Scientist: The target is a DUF4258 domain-containing protein from Alphaproteobacteria: MKPIVFAPQAPFKIAQRRLWSTWVERCVRQPDWIENDPTDPTVERRFAVIPEHDARVLRVAVRETEREFFVISAFFDRGARKRHAAKHL

The starting nanobody, numbered sequentially along its chain, is: QVQLVESGGGLVQAGDSLRLSCAASGRTGGIVMMGWFRQAPGKERERVASIVWSDRGKDYADSVKGRFTISRDNAKRTLYLQMNTLKPEDTAVYYCAAEFITLRDYWGQGTQVTVSS

Structure prediction before any mutation:
């Protein structure tokens, strides 16, 4: 499997946001949906519903290369469902 | 590389208290967060509580806030969950989990908590 790589500060930021790495990995490898990042064409926003956390939607910004997924950010995005529904009417 | 063993589960009456323990052994350096999850039969596993290692920041699921308290004893390498005012809805297998600076997580085998009405 293509490895998932994080910035050096990511473990502390992930813990501060009460995220578990298995949730981030799930979102990167098996997203429920994907959007392009509006400001950087090399970056995707990947989204997954996390049943363990009240079915909230996790957003992960990644840059994918042939060798890796580089995780830029991860957090629960409270508006993601509404925005996704509006774009896919 | 690390082993987590839960204990303290059992059968209790609604309104009772229980204290769960999670003993950590092996390489415990590098933990950035620990927590408790639970899973009732036929339901998705849910978070219960977590504690961030660096600043001891705590998080609780809304369903347990005010009733459950997570804490840690660094000297004993033990995580605790104090569960007060137990309800039948708290019946589940409770799992201890640890997240490491290497961005790997480890899980215990679970301990059963059953709350009868």
């Amino acid at each position: 499997m293509k490895p998932i790589v994080f910035a050096p500060q990511a473990p502390f930021k992930i813990a501060q946001r009460r995220l578990w790495s298995t949730w981030v990995e799930r979102c990167v490898r098996q997203p429920d949906w994907i959007e392009n990042d509006p400001t950087d064409p090399t970056v995707e926003r990947r989204f997954a519903v996390i049943p363990e956390h009240d079915a909230r939607v996790l957003r992960v910004a990644v840059r994918e290369t042939e060798r890796e997924f580089f995780v830029i950010s991860a957090f629960f995005d409270r508006g993601a469902r509404k925005r996704h529904a509006a774009k896919h009417l | 590389q690390v082993q987590l063993v839960e204990s303290g589960g059992g059968l209790v009456q609604a309104g009772d208290s229980l204290r769960l323990s999670c003993a950590a052994s092996g390489r415990t350096g590098g933990i950035v967060m620990m927590g408790w999850f639970r899973q009732a039969p036929g339901k998705e596993r849910e978070r219960v509580a977590s504690i961030v290692w660096s600043d001891r920041g705590k998080d609780y699921a809304d369903s347990v806030k005010g009733r459950f308290t997570i804490s840690r004893d660094n000297a004993k390498r033990t995580l605790y969950l104090q569960m007060n005012t137990l309800k039948p809805e708290d019946t589940a297998v409770y799992y201890c989990a640890a997240e490491f600076i290497t961005l790997r997580d480890y899980w215990g085998q679970g301990t059963q908590v059953t709350v009868s009405s």

Colleague: All structures and binding effects here are model predictions, so experiments might show otherwise.

Scientist: What affinity change is expected with arginine in place of Leu103, in the binder's CDR3?

Colleague: A decrease. Leucine nestles against the target's Phe6, Pro11, Ile14 and Ser21. Arginine keeps a backbone hydrogen bond to Ser21 but loses Pro11 and Ile14, suggesting that its charge suits this greasy patch poorly.

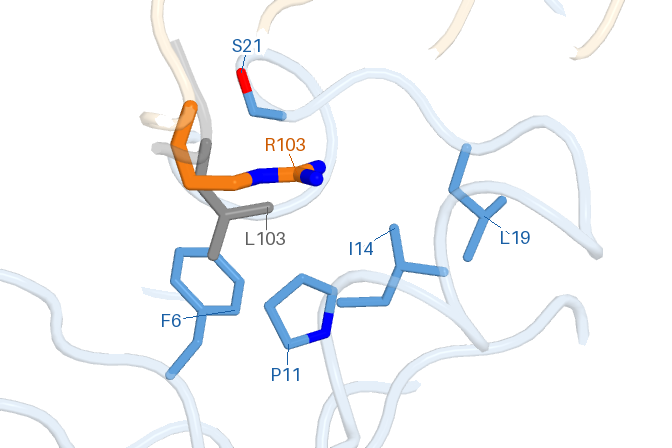
Arginine (orange) in place of Leu103 (gray), with target residues, including Phe6, Pro11 and Ile14, in blue. Each close-up shows one of several predicted models, with close polar atoms joined by dashes; the text goes by what most predictions agree on, which may be fewer bonds.

Scientist: How would methionine in place of Leu103 fare?

Colleague: Far better, by prediction, and it enters the working design. It touches the same four target residues as leucine, though without the backbone bond here. The contacts don't explain the gain; perhaps a flexible, unbranched chain fits more snugly.

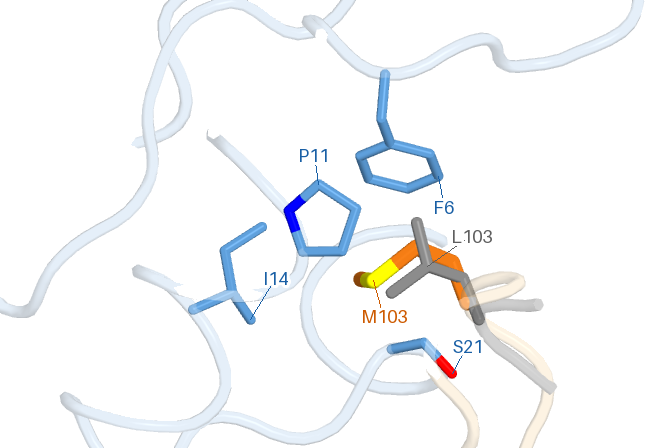
Methionine in place of Leu103, beside target Phe6, Pro11, Ile14 and Ser21.

Scientist: Rate valine in place of Met103.

Colleague: Harmful, most likely, so methionine stays. Valine reaches the same partners but, being shorter, may fill the space less well. Elsewhere, the binder's Asp105 gains hydrogen bonds, while its Asp59 loses the target's Arg18.

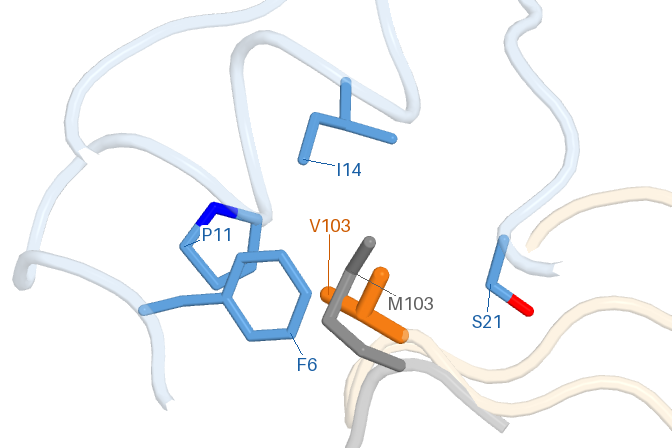
Valine in place of Met103, beside target Phe6, Pro11, Ile14 and Ser21.

Scientist: How do you classify the effect of serine in place of Val52, in CDR2?

Colleague: Predicted binding decreases. Valine rests against the target's Arg18, whereas serine only grazes Ala15, Gln16 and Arg18. Arginine has a hydrocarbon stem, which valine probably covers better than a small polar residue can.

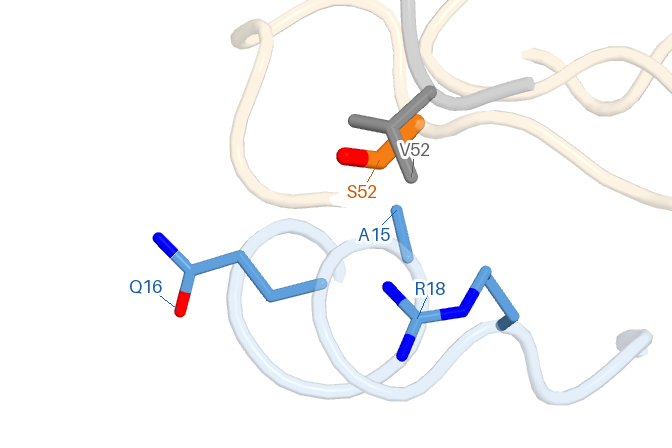
Serine in place of Val52, near target Ala15, Gln16 and Arg18.

Scientist: Would asparagine in place of Asp105, in CDR3, strengthen the grip?

Colleague: No, predicted binding stays roughly level, and aspartate remains. It only brushes the target's Trp20, Ser21 and Thr22, while asparagine hydrogen-bonds to the last two. Such bonds may merely replace ones made with water.

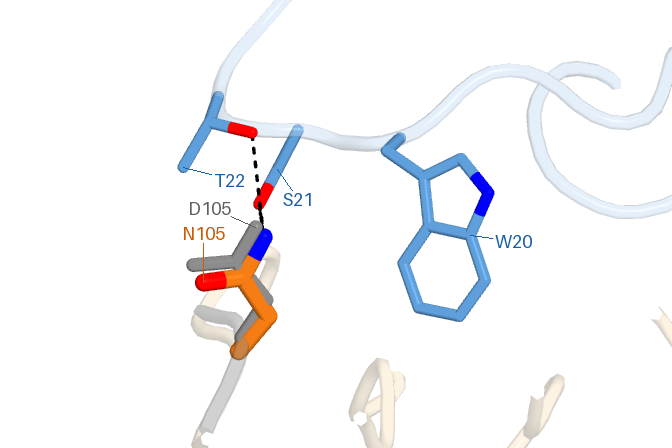
Asparagine in place of Asp105, near target Trp20, Ser21 and Thr22.

Scientist: Would a mutant with leucine in place of Val32, in CDR1, outcompete the working design?

Colleague: Plausibly yes, and it is carried forward. Valine meets only the target's Ala15; the longer leucine adds Pro11 and Phe12, and the binder's Ile101 also gains contact with Phe12. Burying more nonpolar surface probably explains the improvement.

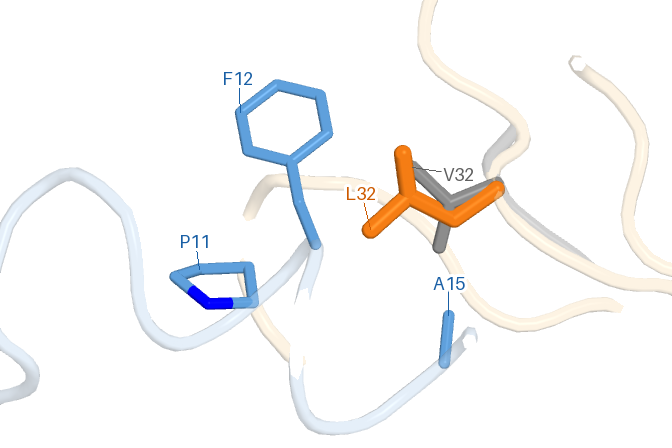
Leucine in place of Val32, beside target Pro11, Phe12 and Ala15.

Scientist: What is expected from tryptophan in place of Met33, also in CDR1?

Colleague: A large drop in predicted affinity. Methionine lies against the target's Arg18 and Trp20. With tryptophan, no reliable binding arrangement emerges, so crowding by its rigid rings is only a guess.

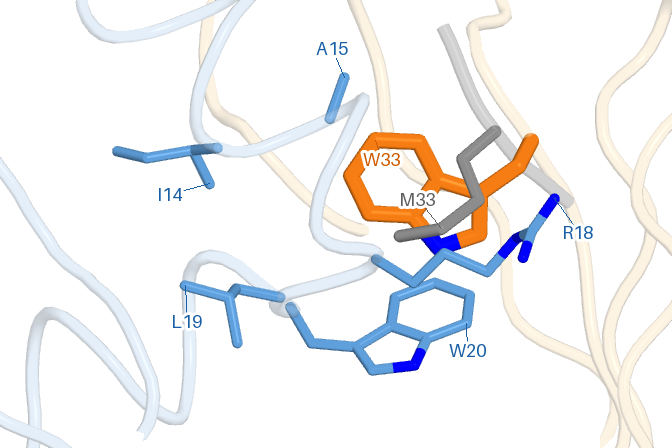
Tryptophan in place of Met33, near target Ala15, Arg18 and Trp20.

Scientist: How would aspartate in place of Met33 compare with the working design?

Colleague: Likely far worse, again with an uncertain placement. Although the target's Arg18 offers an opposite charge, a short carboxylate presumably cannot supply methionine's nonpolar cover for Arg18 and Trp20.

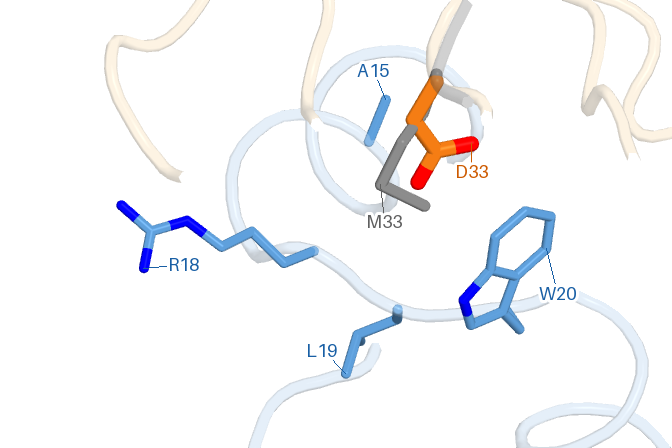
Aspartate in place of Met33, near target Arg18, Leu19 and Trp20.

Scientist: How do you rate serine in place of Gly57, in CDR2?

Colleague: Beneficial, most likely, and it joins the working design. Glycine hardly reaches the target's Arg18, while serine hydrogen-bonds to it, a plausible source of the gain. The binder's Asp105 also engages Trp20 and Ser21, though its Glu99 loses packing against Ser21.

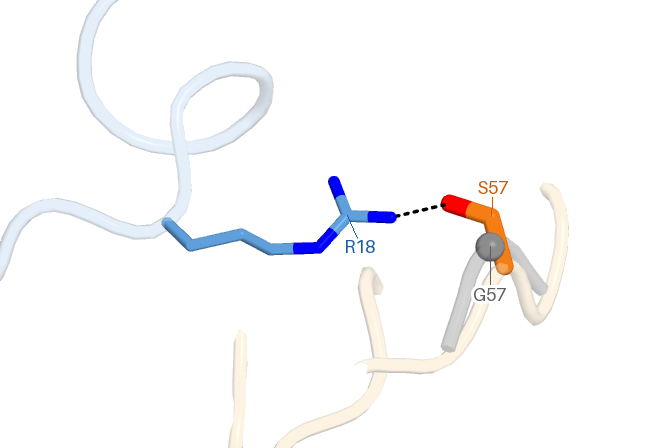
Serine in place of Gly57, beside target Arg18.

Scientist: Does lysine in place of Ser50, in CDR2, raise binding, lower it or leave it unchanged?

Colleague: It lowers predicted binding sharply. Serine sits at the fringe of the target's Arg18 and Trp20, and the lysine mutant cannot be placed with confidence. A long, positive chain might crowd that space or repel Arg18.

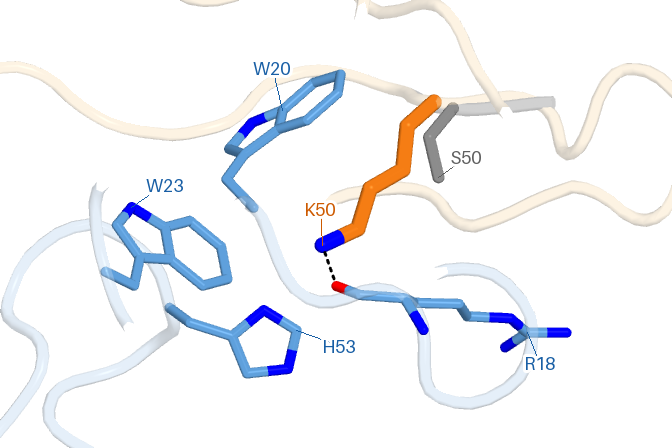
Lysine in place of Ser50, near target Arg18, Trp20, Trp23 and His53.

Scientist: Would glutamate in place of Gly35, in CDR1, tighten the hold?

Colleague: No, the predicted hold is far weaker, with no dependable model of the complex. Glycine makes only glancing contact with the target's Trp20, and may leave room for the ring that glutamate would take away.

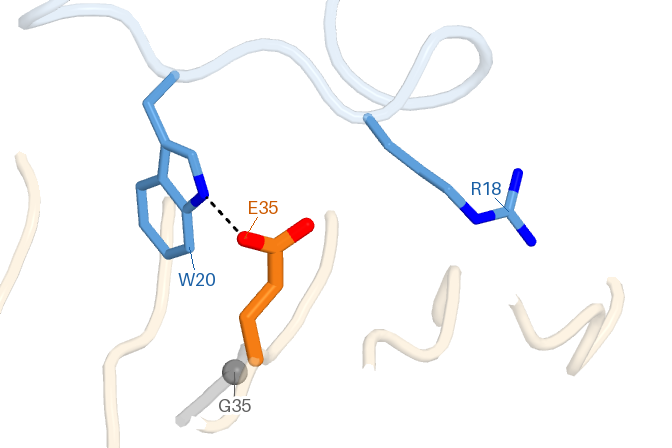
Glutamate in place of Gly35, near target Arg18 and Trp20.

Scientist: Would serine in place of Gly35 outcompete the working design?

Colleague: No, it is predicted to lose badly, and its position on the target is also unsettled. Since even a small, neutral side chain fares poorly, I infer that space beside Trp20, or glycine's backbone freedom, matters more than charge.

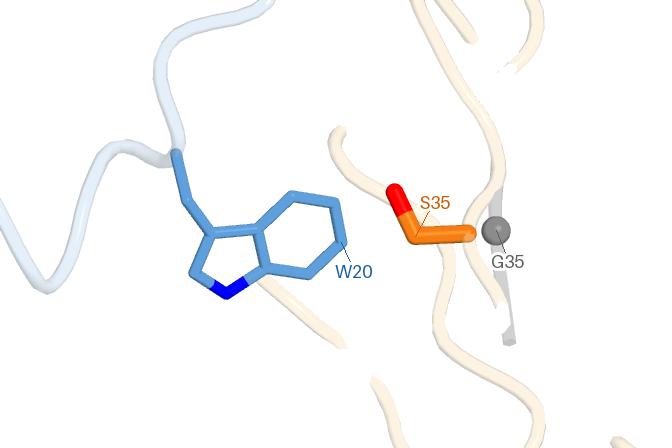
Serine in place of Gly35, near target Trp20.

Scientist: What affinity change is expected with threonine in place of Lys58, in CDR2?

Colleague: None to speak of, so lysine stays. Both merely skim the target's Arg18, which suggests that neither length nor charge counts for much here.

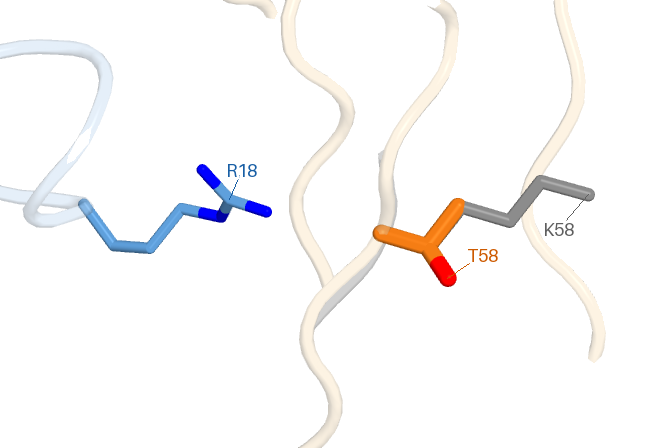
Threonine in place of Lys58, near target Arg18.

Scientist: How would the binder fare with aspartate in place of Gly29, in CDR1?

Colleague: Likely on par with the working design, which keeps glycine. Neither residue makes lasting contact with the target, so the added charge probably faces water.

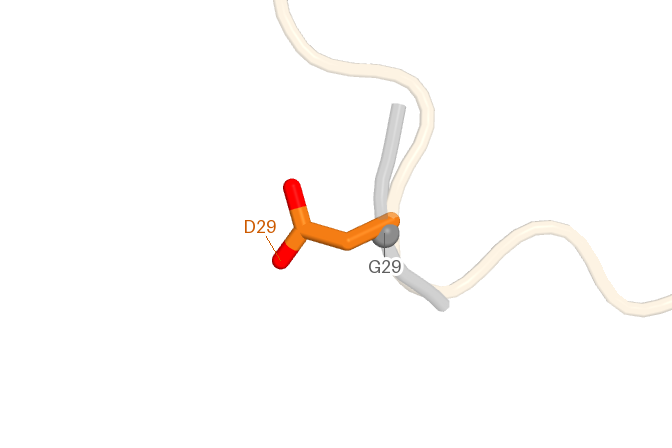
Aspartate in place of Gly29, with no target residue close enough to draw.

Scientist: Rate arginine in place of Met33.

Colleague: Very harmful, most likely. Arginine keeps the target's Trp20, adds Ala15 and hydrogen-bonds to the Leu19 backbone, but gives up Arg18, perhaps through charge repulsion. The binder's Val52 loses Arg18 too, and its Asp105 loses Trp20, while its Glu99 gains contacts with Ser21. With tryptophan and aspartate also faring poorly, this site seems to need something slender and nonpolar.

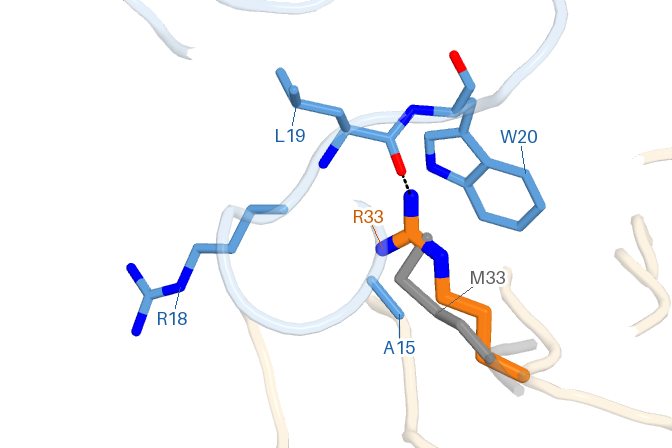
Arginine in place of Met33, near target Ala15, Arg18, Leu19 and Trp20.

Scientist: How do you classify valine in place of Ile101, in CDR3?

Colleague: Predicted binding is essentially unchanged, and isoleucine stays. Both lean on the target's Phe12, so isoleucine's extra carbon apparently adds little.

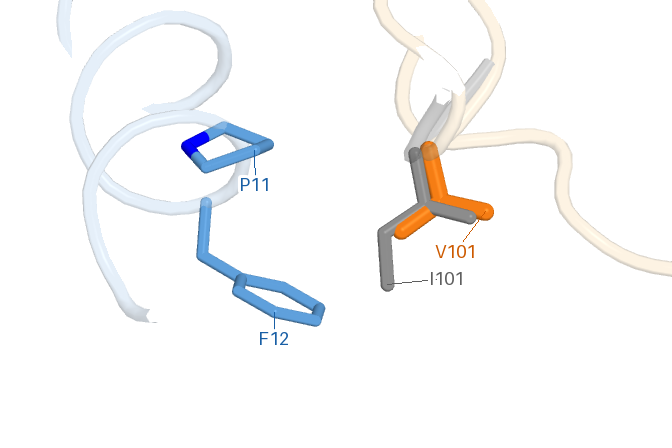
Valine in place of Ile101, near target Pro11 and Phe12.

Scientist: Which design is best overall?

Colleague: The one carrying Leu32, Ser57 and Met103, which is predicted to bind far better than the start, with a confidently modelled interface: QVQLVESGGGLVQAGDSLRLSCAASGRTGGILMMGWFRQAPGKERERVASIVWSDRSKDYADSVKGRFTISRDNAKRTLYLQMNTLKPEDTAVYYCAAEFITMRDYWGQGTQVTVSS

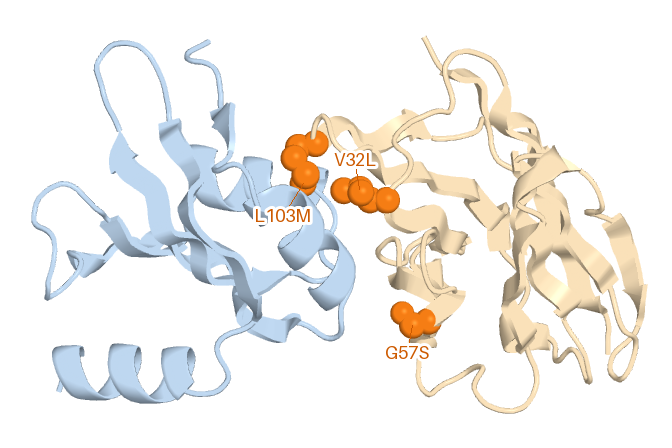
The final complex, with the target pale blue, the binder pale orange and side chains that differ from the start as orange spheres.

Scientist: What does this target want from a binder?

Colleague: The predictions favor nonpolar side chains of the right shape on its greasy surface: methionine at binder position 103 against Phe6, Pro11 and Ile14, leucine at 32 against Pro11, Phe12 and Ala15, and isoleucine or valine at 101 against Phe12. Around the target's Arg18 and Trp20, they favor the binder's Met33 and Val52 for packing, Ser57 for a hydrogen bond, and the small Gly35 and Ser50.

Other modelled contacts go untested by any replacement. The binder's framework Phe37 meets Trp20 and Trp23, Glu44 meets Pro51, and Arg47 hydrogen-bonds to Glu52 and His53 and forms a salt bridge with Asp54. In its loops, Asp59 lies against Arg18, and Ala97 and Glu99 against Trp20.

Binder positions 29, 58 and 105 tolerate the replacements tried. The predictions argue against arginine or valine at 103, charge or a bulky ring at 33, lysine at 50, serine at 52, and even a small side chain at 35.